Researcher: A tryptophan sits in a strand of our target, a DUF469 family protein from Lentisphaerota bacterium. The binder is a nanobody, numbered sequentially along its chain.

Target: MKKRFRKKFAVGEFYRPWFAVSAEITAMGEGDQADFVSRFIAAAEALDMVCDGAIGETELEVAFDTGRMATANEERRRQFLDQVKAWPEIVKIEATELQ

Starting binder: QVQLVETGGGSVQAGDSLTLSCAASERTYRIVQVGWYRQVPGKEREPVAALFLPSNNANYADSVEGRFTISRDNAKNTMYLRMSSLKPEDTAVYYCAADEFSFRSPDEEYWGQGTQVTVSS

The predicted pose of the binder on its target:
């Protein structure tokens, strides 16, 4: 029987809940992309999450550290996704379950 | 597909230091956690240290905290485990591992082949 995906270290000691996002985005000029990235990061930080990843011309992939409070983590994940999917730059967005 | 190669193992005396390296064959933005495990014959692999990449947060097993340091060099796609104040109890095969996320298939984990560390009294 498989454990939850992406949990590879001992229970509790090394566990940090996280999820990842993959999105198709509109092509943007360099300044517009910088503004978009700043807004994306600010949205994550407003929900007490830290993220890191990469952005290309029409796509991004980002992983999020949601902290150790598991019950609040799913709510914050959902709130982030609901907010961001409405942005004009987001063509479509996918996310993993909390890990 | 990512391949991991450990180097730096060997035989040392108690109290010595040793640094292990784990080189990845390619850069990918899908790796979310990297770490080190060790295994003594007849026992299960146990976690030693992990680095969570989004926040650059490091965690250590109690038995090594304060003595071992995990780090990475993104330019070289290489992770390190700097081991100091080594004890005979640290004798084991050390494995590096990486967890990859995927949106279309089950997540993948990658393991190196292992490198032996032997600490003599």
């Amino acid at each position: 029987m498989k454990k939850r995906f992406r949990k590879k270290f001992a229970v509790g000691e090394f566990y940090r809940p996280w999820f990842a996002v993959s999105a198709e985005i509109t092509a943007m000029g360099e300044g517009d992309q910088a503004d978009f990235v700043s807004r994306f990061i600010a949205a994550a930080e407003a929900l007490d999450m830290v993220c890191d990843g990469a952005i290309g011309e029409t796509e991004l992939e980002v992983a999020f550290d949601t902290g150790r409070m598991a019950t609040a983590n799913e709510e914050r994940r959902r709130q982030f996704l609901d907010q961001v999917k409405a942005w004009p730059e987001i063509v479509k967005i996918e996310a993993t379950e909390l890990q | 597909q990512v391949q991991l190669v450990e180097t730096g193992g060997g035989s040392v005396q108690a109290g010595d230091s040793l640094t292990l390296s784990c080189a990845a064959s390619e850069r990918t933005y899908r790796i979310v956690q990297v770490g080190w495990y060790r295994q003594v014959p007849g026992k299960e692999r146990e976690p030693v240290a992990a680095l969570f990449l989004p926040s650059n947060n490091a965690n250590y097993a109690d038995s090594v905290e304060g003595r071992f340091t995990i780090s990475r060099d993104n330019a070289k796609n290489t992770m390190y485990l700097r081991m100091s104040s080594l004890k005979p109890e640290d004798t084991a095969v050390y494995y590096c591992a990486a967890d990859e996320f995927s949106f279309r298939s089950p997540d993948e984990e990658y393991w190196g082949q292992g490198t032996q560390v032997t600490v003599s009294s």

Modeller: Every structure and outcome here is an unverified prediction from a structural model. The starting binder has no reliable pose, so its contacts are unknown.

Researcher: How does F101S+P106V, in the binder's CDR3, affect affinity?

Modeller: Predicted affinity decreases. There is still no settled pose to explain why.

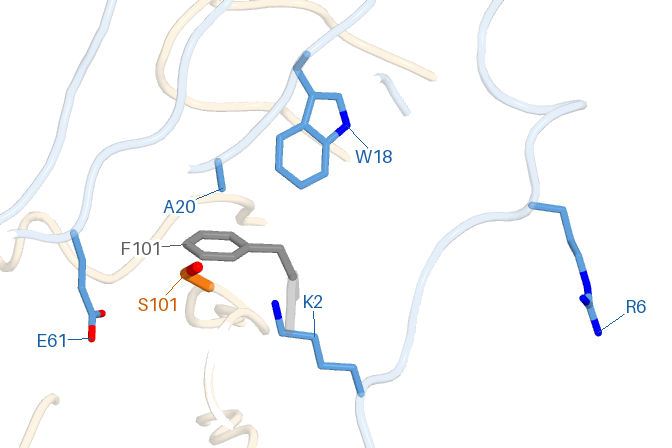
F101S near target Trp18, Ala20 and Glu61, with old side chains gray, new ones orange and target residues blue. Throughout, dashed lines are the polar contacts of just the one model drawn; the text counts only contacts that most of the models share.

Researcher: Summarise the consequence of P54F+D107F, in CDR2 and CDR3.

Modeller: Reduced binding is predicted. Two added aromatic rings still leave the pose uncertain.

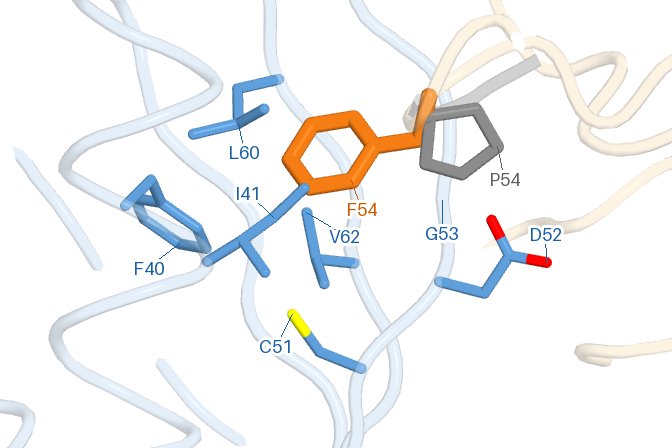
P54F near target Cys51, Asp52 and Val62, with the old binder overlaid.

Researcher: Would R30T+A50W, in CDR1 and CDR2, hurt binding?

Modeller: Yes, it's predicted to hurt, again without a dependable pose. The start remains the best design so far.

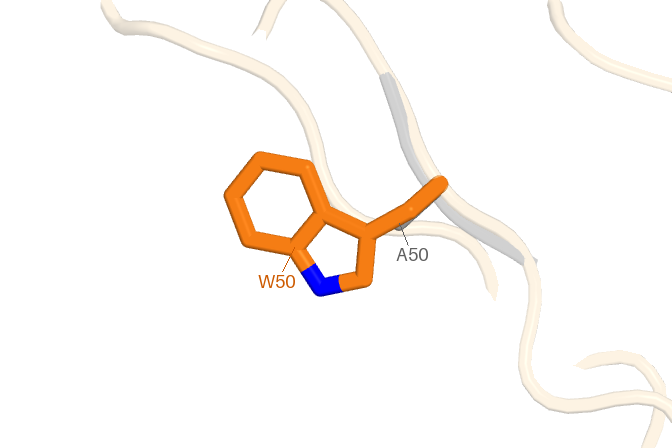
A50W with the old binder overlaid and no target residue close enough to draw.

Researcher: Claim: L53I+F101W, in CDR2 and CDR3, binds better than the start. Agree?

Modeller: Agree, it's predicted to bind better, and both edits carry forward. A pose emerges, with binder Ile53 against target Asp52, and binder Trp101 on target Trp18, Ala20 and Thr96. The broad indole plausibly covers these strands well, though either edit could be responsible.

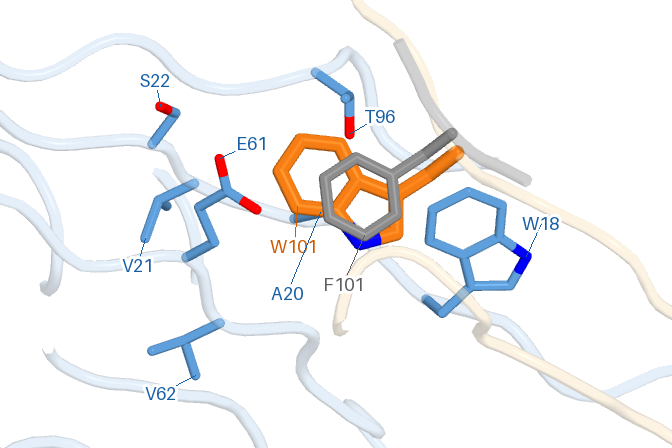
F101W beside target Trp18, Ala20 and Thr96.

Researcher: In CDR2, Phe52 rests on target Arg16, Trp18 and Asp65, and Pro54 on target Ala63, Phe64 and Asp65. Does F52Q+P54K enhance affinity over the best design so far?

Modeller: No, predicted affinity is greatly diminished, and the pose becomes uncertain. Flexible polar chains probably replace those compact rings poorly.

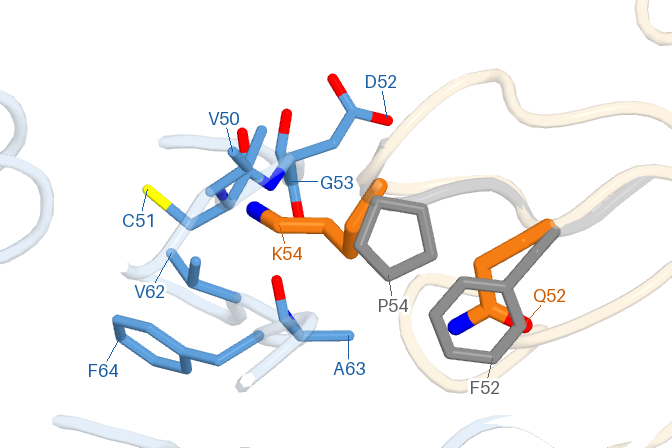
P54K+F52Q overlaid on the earlier pose, near target Asp52, Ala63 and Phe64.

Researcher: P54L+D99E changes that proline and CDR3's Asp99, which forms a salt bridge with target Lys8. Which way does binding move?

Modeller: Sharply downward in the model, with no clear pose. Hydrophobicity and charge are retained, so shape and reach may matter.

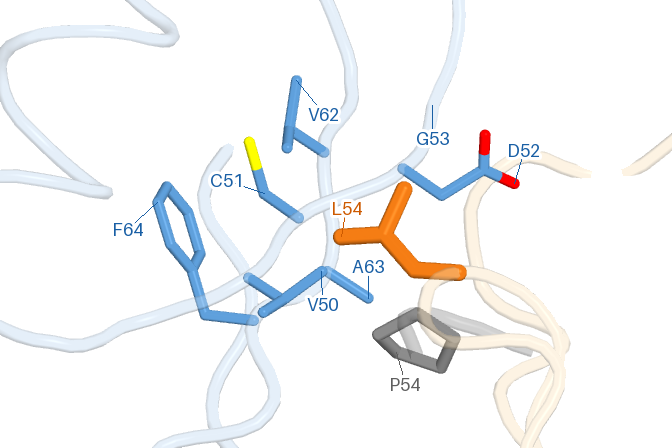
P54L overlaid on the earlier pose, near target Asp52, Ala63 and Phe64.

Researcher: Evaluate D99P+S102Q. It changes the same aspartate and CDR3's Ser102, which has no lasting contact.

Modeller: Predicted affinity decreases greatly, leaving no reliable pose. Proline cannot pair with target Lys8 and may distort the loop.

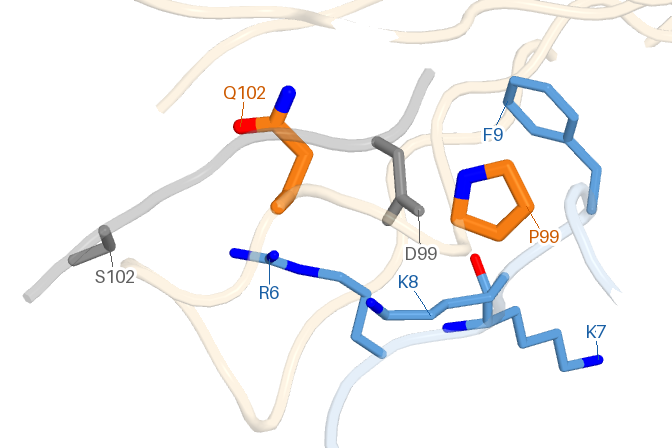
D99P+S102Q overlaid on the earlier pose, near target Lys8 and Phe9.

Researcher: In CDR2, Ser55 hydrogen-bonds to target Asp65, and Asn57 touches target Arg16. What follows from S55I+N57H?

Modeller: Much reduced binding is predicted, and the pose is unresolved. Isoleucine has no hydroxyl to offer the carboxylate, although the histidine may contribute too.

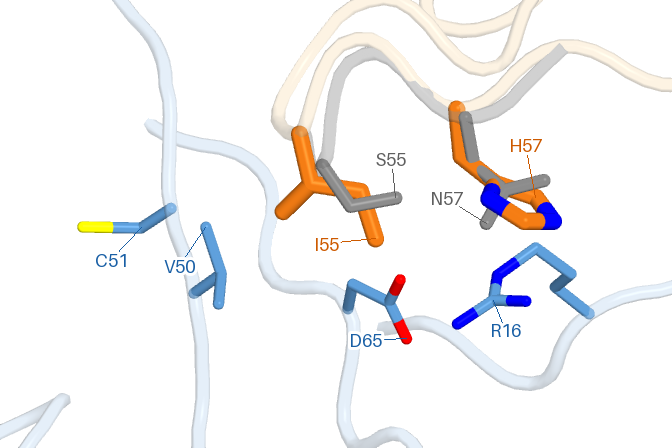
S55I+N57H overlaid on the earlier pose, near target Arg16 and Asp65.

Researcher: Would F52K+N57H hurt? Both original residues touch target Arg16.

Modeller: Yes, it's predicted to hurt badly, with no settled pose. Lysine gives up aromatic packing and may be repelled by that arginine.

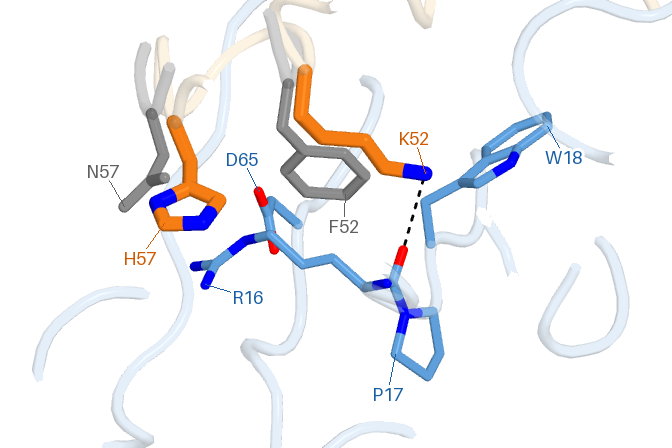
F52K+N57H near target Arg16, Trp18 and Asp65.

Researcher: CDR1's Gln33 touches target Phe9, while CDR3's Ser105 has no regular partner. Claim: Q33E+S105I binds better.

Modeller: Disagree; it's predicted to bind far worse, without a clear pose. Burying a charge beside the phenyl ring could be costly, but that edit isn't isolated.

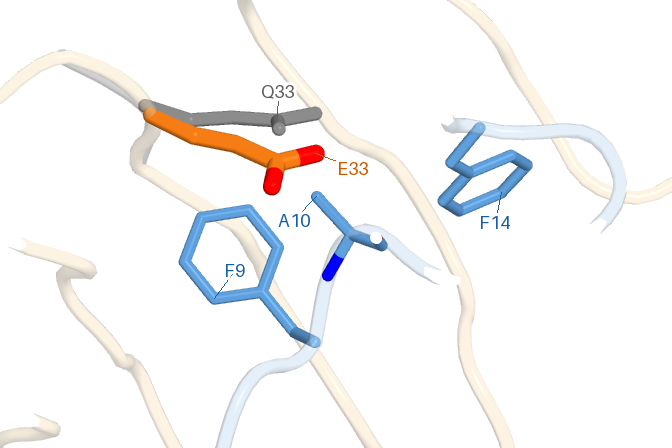
Q33E overlaid on the earlier pose, near target Phe9, Ala10 and Phe14.

Researcher: CDR1's Tyr29 rests on target Ala54, and CDR3's Phe103 on target Val21, Ser22 and Glu94 through Thr96. Does Y29S+F103I enhance affinity?

Modeller: Yes, predicted affinity is enhanced, making this the best design so far. Binder Ser29 hydrogen-bonds to target Glu61, and Ile103 keeps target Ser22, Glu94 and Ala95. Binder Trp101 gains target Val21, and Pro106 reaches target Thr96 and Gln99. Smaller side chains may let the loops settle closer.

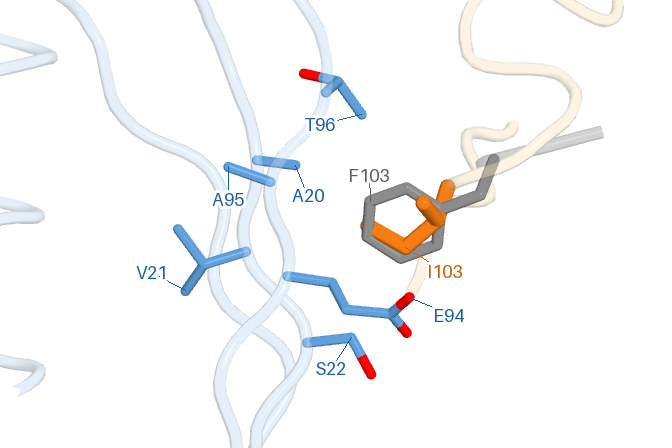
F103I beside target Ser22, Glu94 and Ala95.

Researcher: CDR2's Asn59 touches target Phe14, and CDR3's Tyr110 has no steady partner. Which direction for N59H+Y110F?

Modeller: No clear change is predicted, so neither edit is kept. Binder His59 still meets target Phe14 and Phe110 reaches target Lys3, while Pro106 loses its contacts. These changes may offset each other.

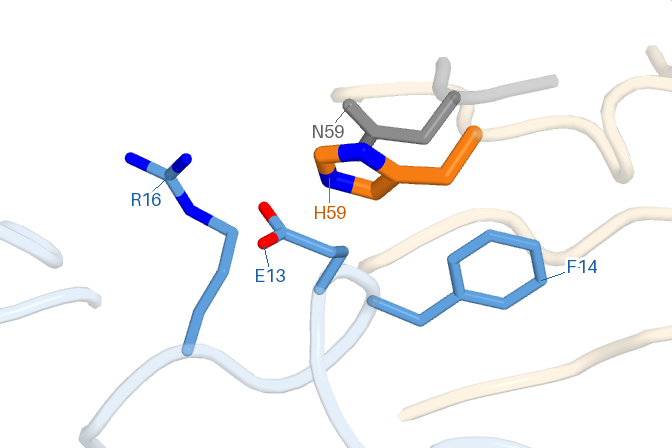
N59H beside target Glu13, Phe14 and Arg16.

Researcher: Evaluate R30S+I53L. CDR1's Arg30 forms a salt bridge with target Glu61, and Ile53 lies against target Asp52.

Modeller: Predicted affinity decreases steeply, and the pose becomes unreliable. Losing the charge pair is a plausible cause, but this also undoes an earlier retained edit.

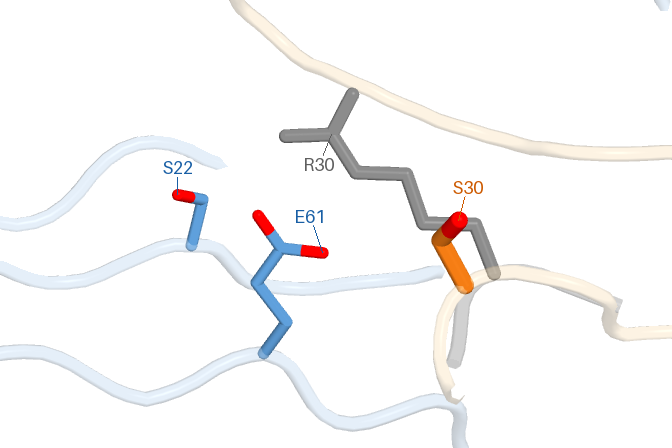
R30S near target Ser22 and Glu61.

Researcher: Summarise T28S+N57I. CDR1's Thr28 has no persistent contact, and Asn57 touches target Arg16.

Modeller: Enhanced binding is predicted, and both edits carry forward. Binder Ser28 also lacks a steady partner, Ile57 stays on target Arg16, and Pro106 loses its contacts. Isoleucine may suit the arginine's hydrocarbon stem, though the contacts don't really explain the gain.

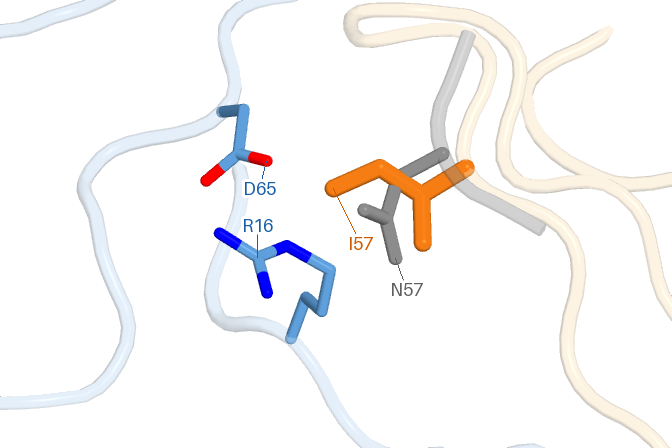
N57I beside target Arg16 and Asp65.

Researcher: Gln33 now only grazes target Phe9, while Trp101 spans target Trp18, Ala20, Val21, Ser22 and Glu61. Would Q33N+W101F hurt?

Modeller: Yes, it's predicted to hurt. Binder Phe101 keeps target Trp18 and Ala20 and adds Ala63, but loses the rest. Binder Asn33 meets target Phe9 and Ala10, and Pro47, Ala97 and Asp99 gain contacts with target Phe9 or Phe14. These apparently cannot make up for the smaller ring.

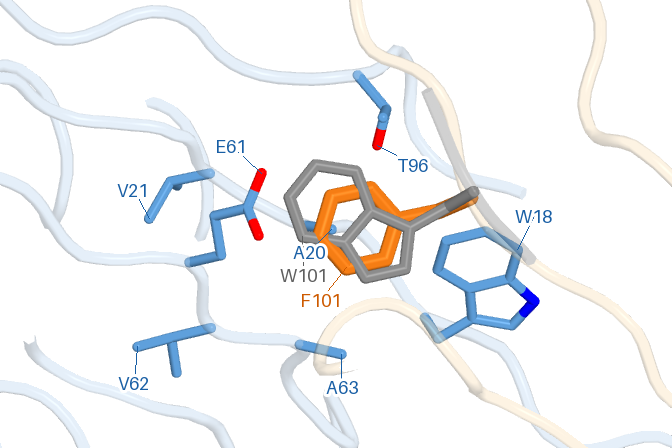
W101F beside target Trp18, Ala20 and Ala63.

Researcher: CDR2's Ala50 touches target Phe9, and Phe52 still covers target Arg16, Trp18 and Asp65. Claim: A50G+F52M binds better.

Modeller: Disagree; predicted binding is far worse, with no dependable pose. Glycine removes a packing methyl, and methionine, though hydrophobic, lacks the flat face this patch seems to favor.

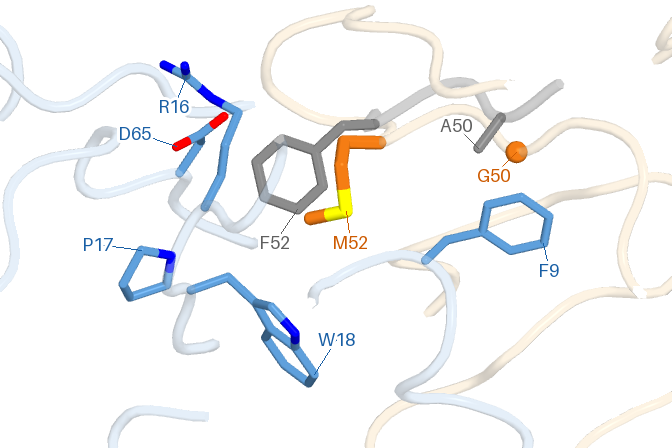
F52M+A50G near target Phe9, Arg16 and Trp18.

Researcher: Pro54 lies along target Ala63 through Asp65, and Ser55 touches target Val50 and hydrogen-bonds to Asp65. Does P54S+S55N enhance affinity?

Modeller: No, it's greatly diminished in the prediction, and the pose is uncertain. The turn may need proline's rigidity, serine's short reach, or both.

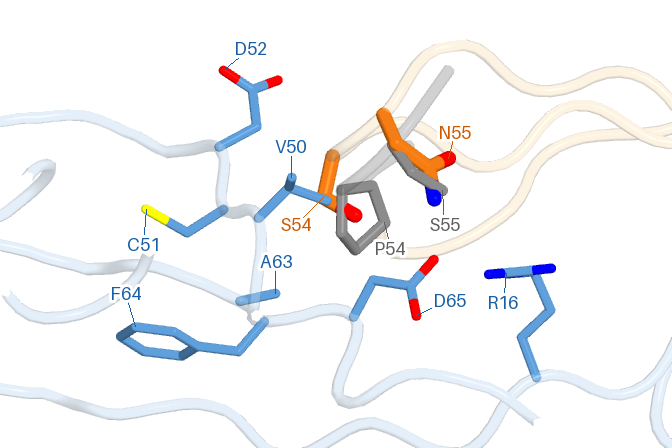
P54S+S55N overlaid on the earlier pose, near target Val50, Phe64 and Asp65.

Researcher: Arg30 pairs with target Glu61, and Ile57 leans on target Arg16. Which way does R30G+I57L move binding?

Modeller: Steeply downward in the model, with no settled pose. Removing the salt bridge again is the likelier explanation, though leucine's different branching could matter.

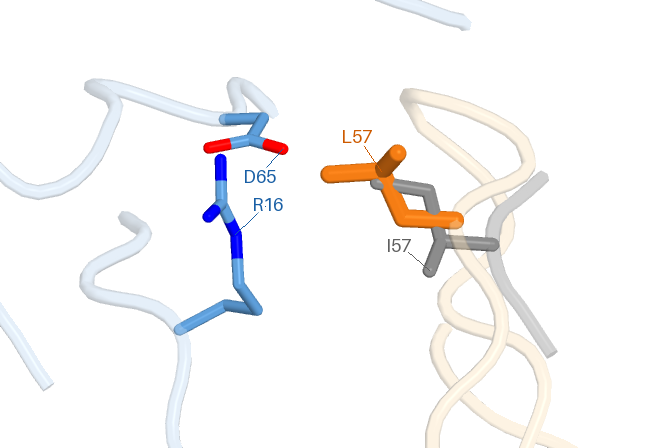
I57L near target Arg16 and Asp65.

Researcher: Evaluate V32M+P106E. CDR1's Val32 touches target Trp18, and Pro106 now has no stable contact.

Modeller: Predicted affinity decreases. Binder Met32 still meets target Trp18, Glu106 finds no steady partner, and Trp101 loses target Ser22. A longer side chain or a looser CDR3 might shift the indole.

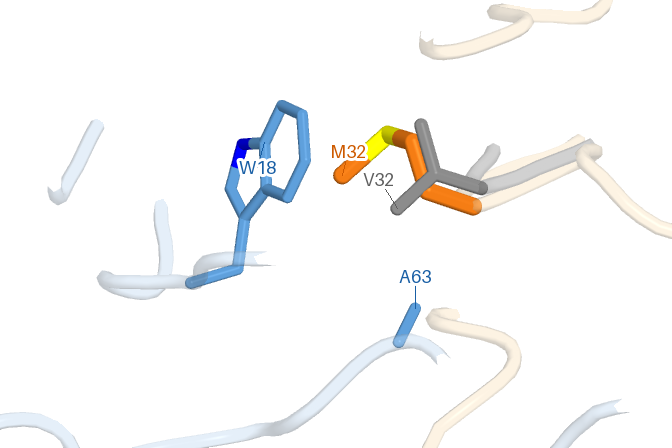
V32M beside target Trp18 and Ala63.

Researcher: Which design is best overall, and what does this target want?

Modeller: The mutant carrying T28S+Y29S+L53I+N57I+W101's parent edit F101W, together with F103I, has a confident modelled interface and is predicted to bind far better than the start.

Final binder: QVQLVETGGGSVQAGDSLTLSCAASERSSRIVQVGWYRQVPGKEREPVAALFIPSNIANYADSVEGRFTISRDNAKNTMYLRMSSLKPEDTAVYYCAADEWSIRSPDEEYWGQGTQVTVSS

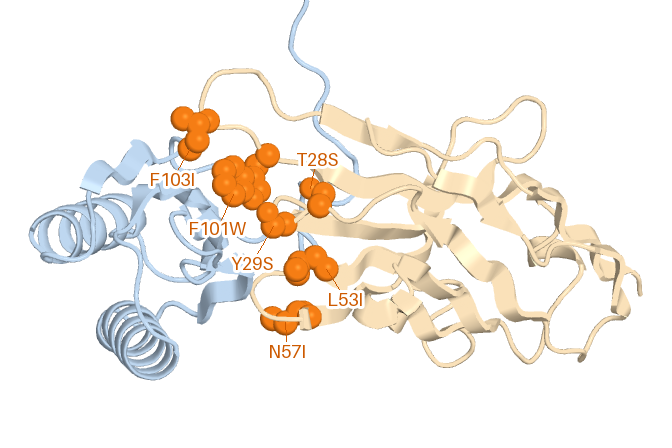
The final complex, with the target pale blue, the binder pale orange and changed side chains as orange spheres.

Modeller: Edits came in pairs, so individual preferences are inferences. The predictions favor surrounding target Trp18 with binder Trp101, aromatic Phe52 and compact Val32. Binder Ile57 rests on target Arg16 and Ile103 beside target Ala95, while Tyr37, Pro47 and Ala50 cover target Phe9.

The target's acids favor complementary partners: binder Ser29 and Arg30 for Glu61, Arg104 for Glu94, and Ser55, next to rigid Pro54, for Asp65.

The predictions argue against shrinking binder Trp101, removing Arg30's charge, or replacing Phe52, Pro54, Ser55 or Asp99. Even chemically similar substitutes often fare poorly, so this surface appears to want the right shape as well as the right chemistry.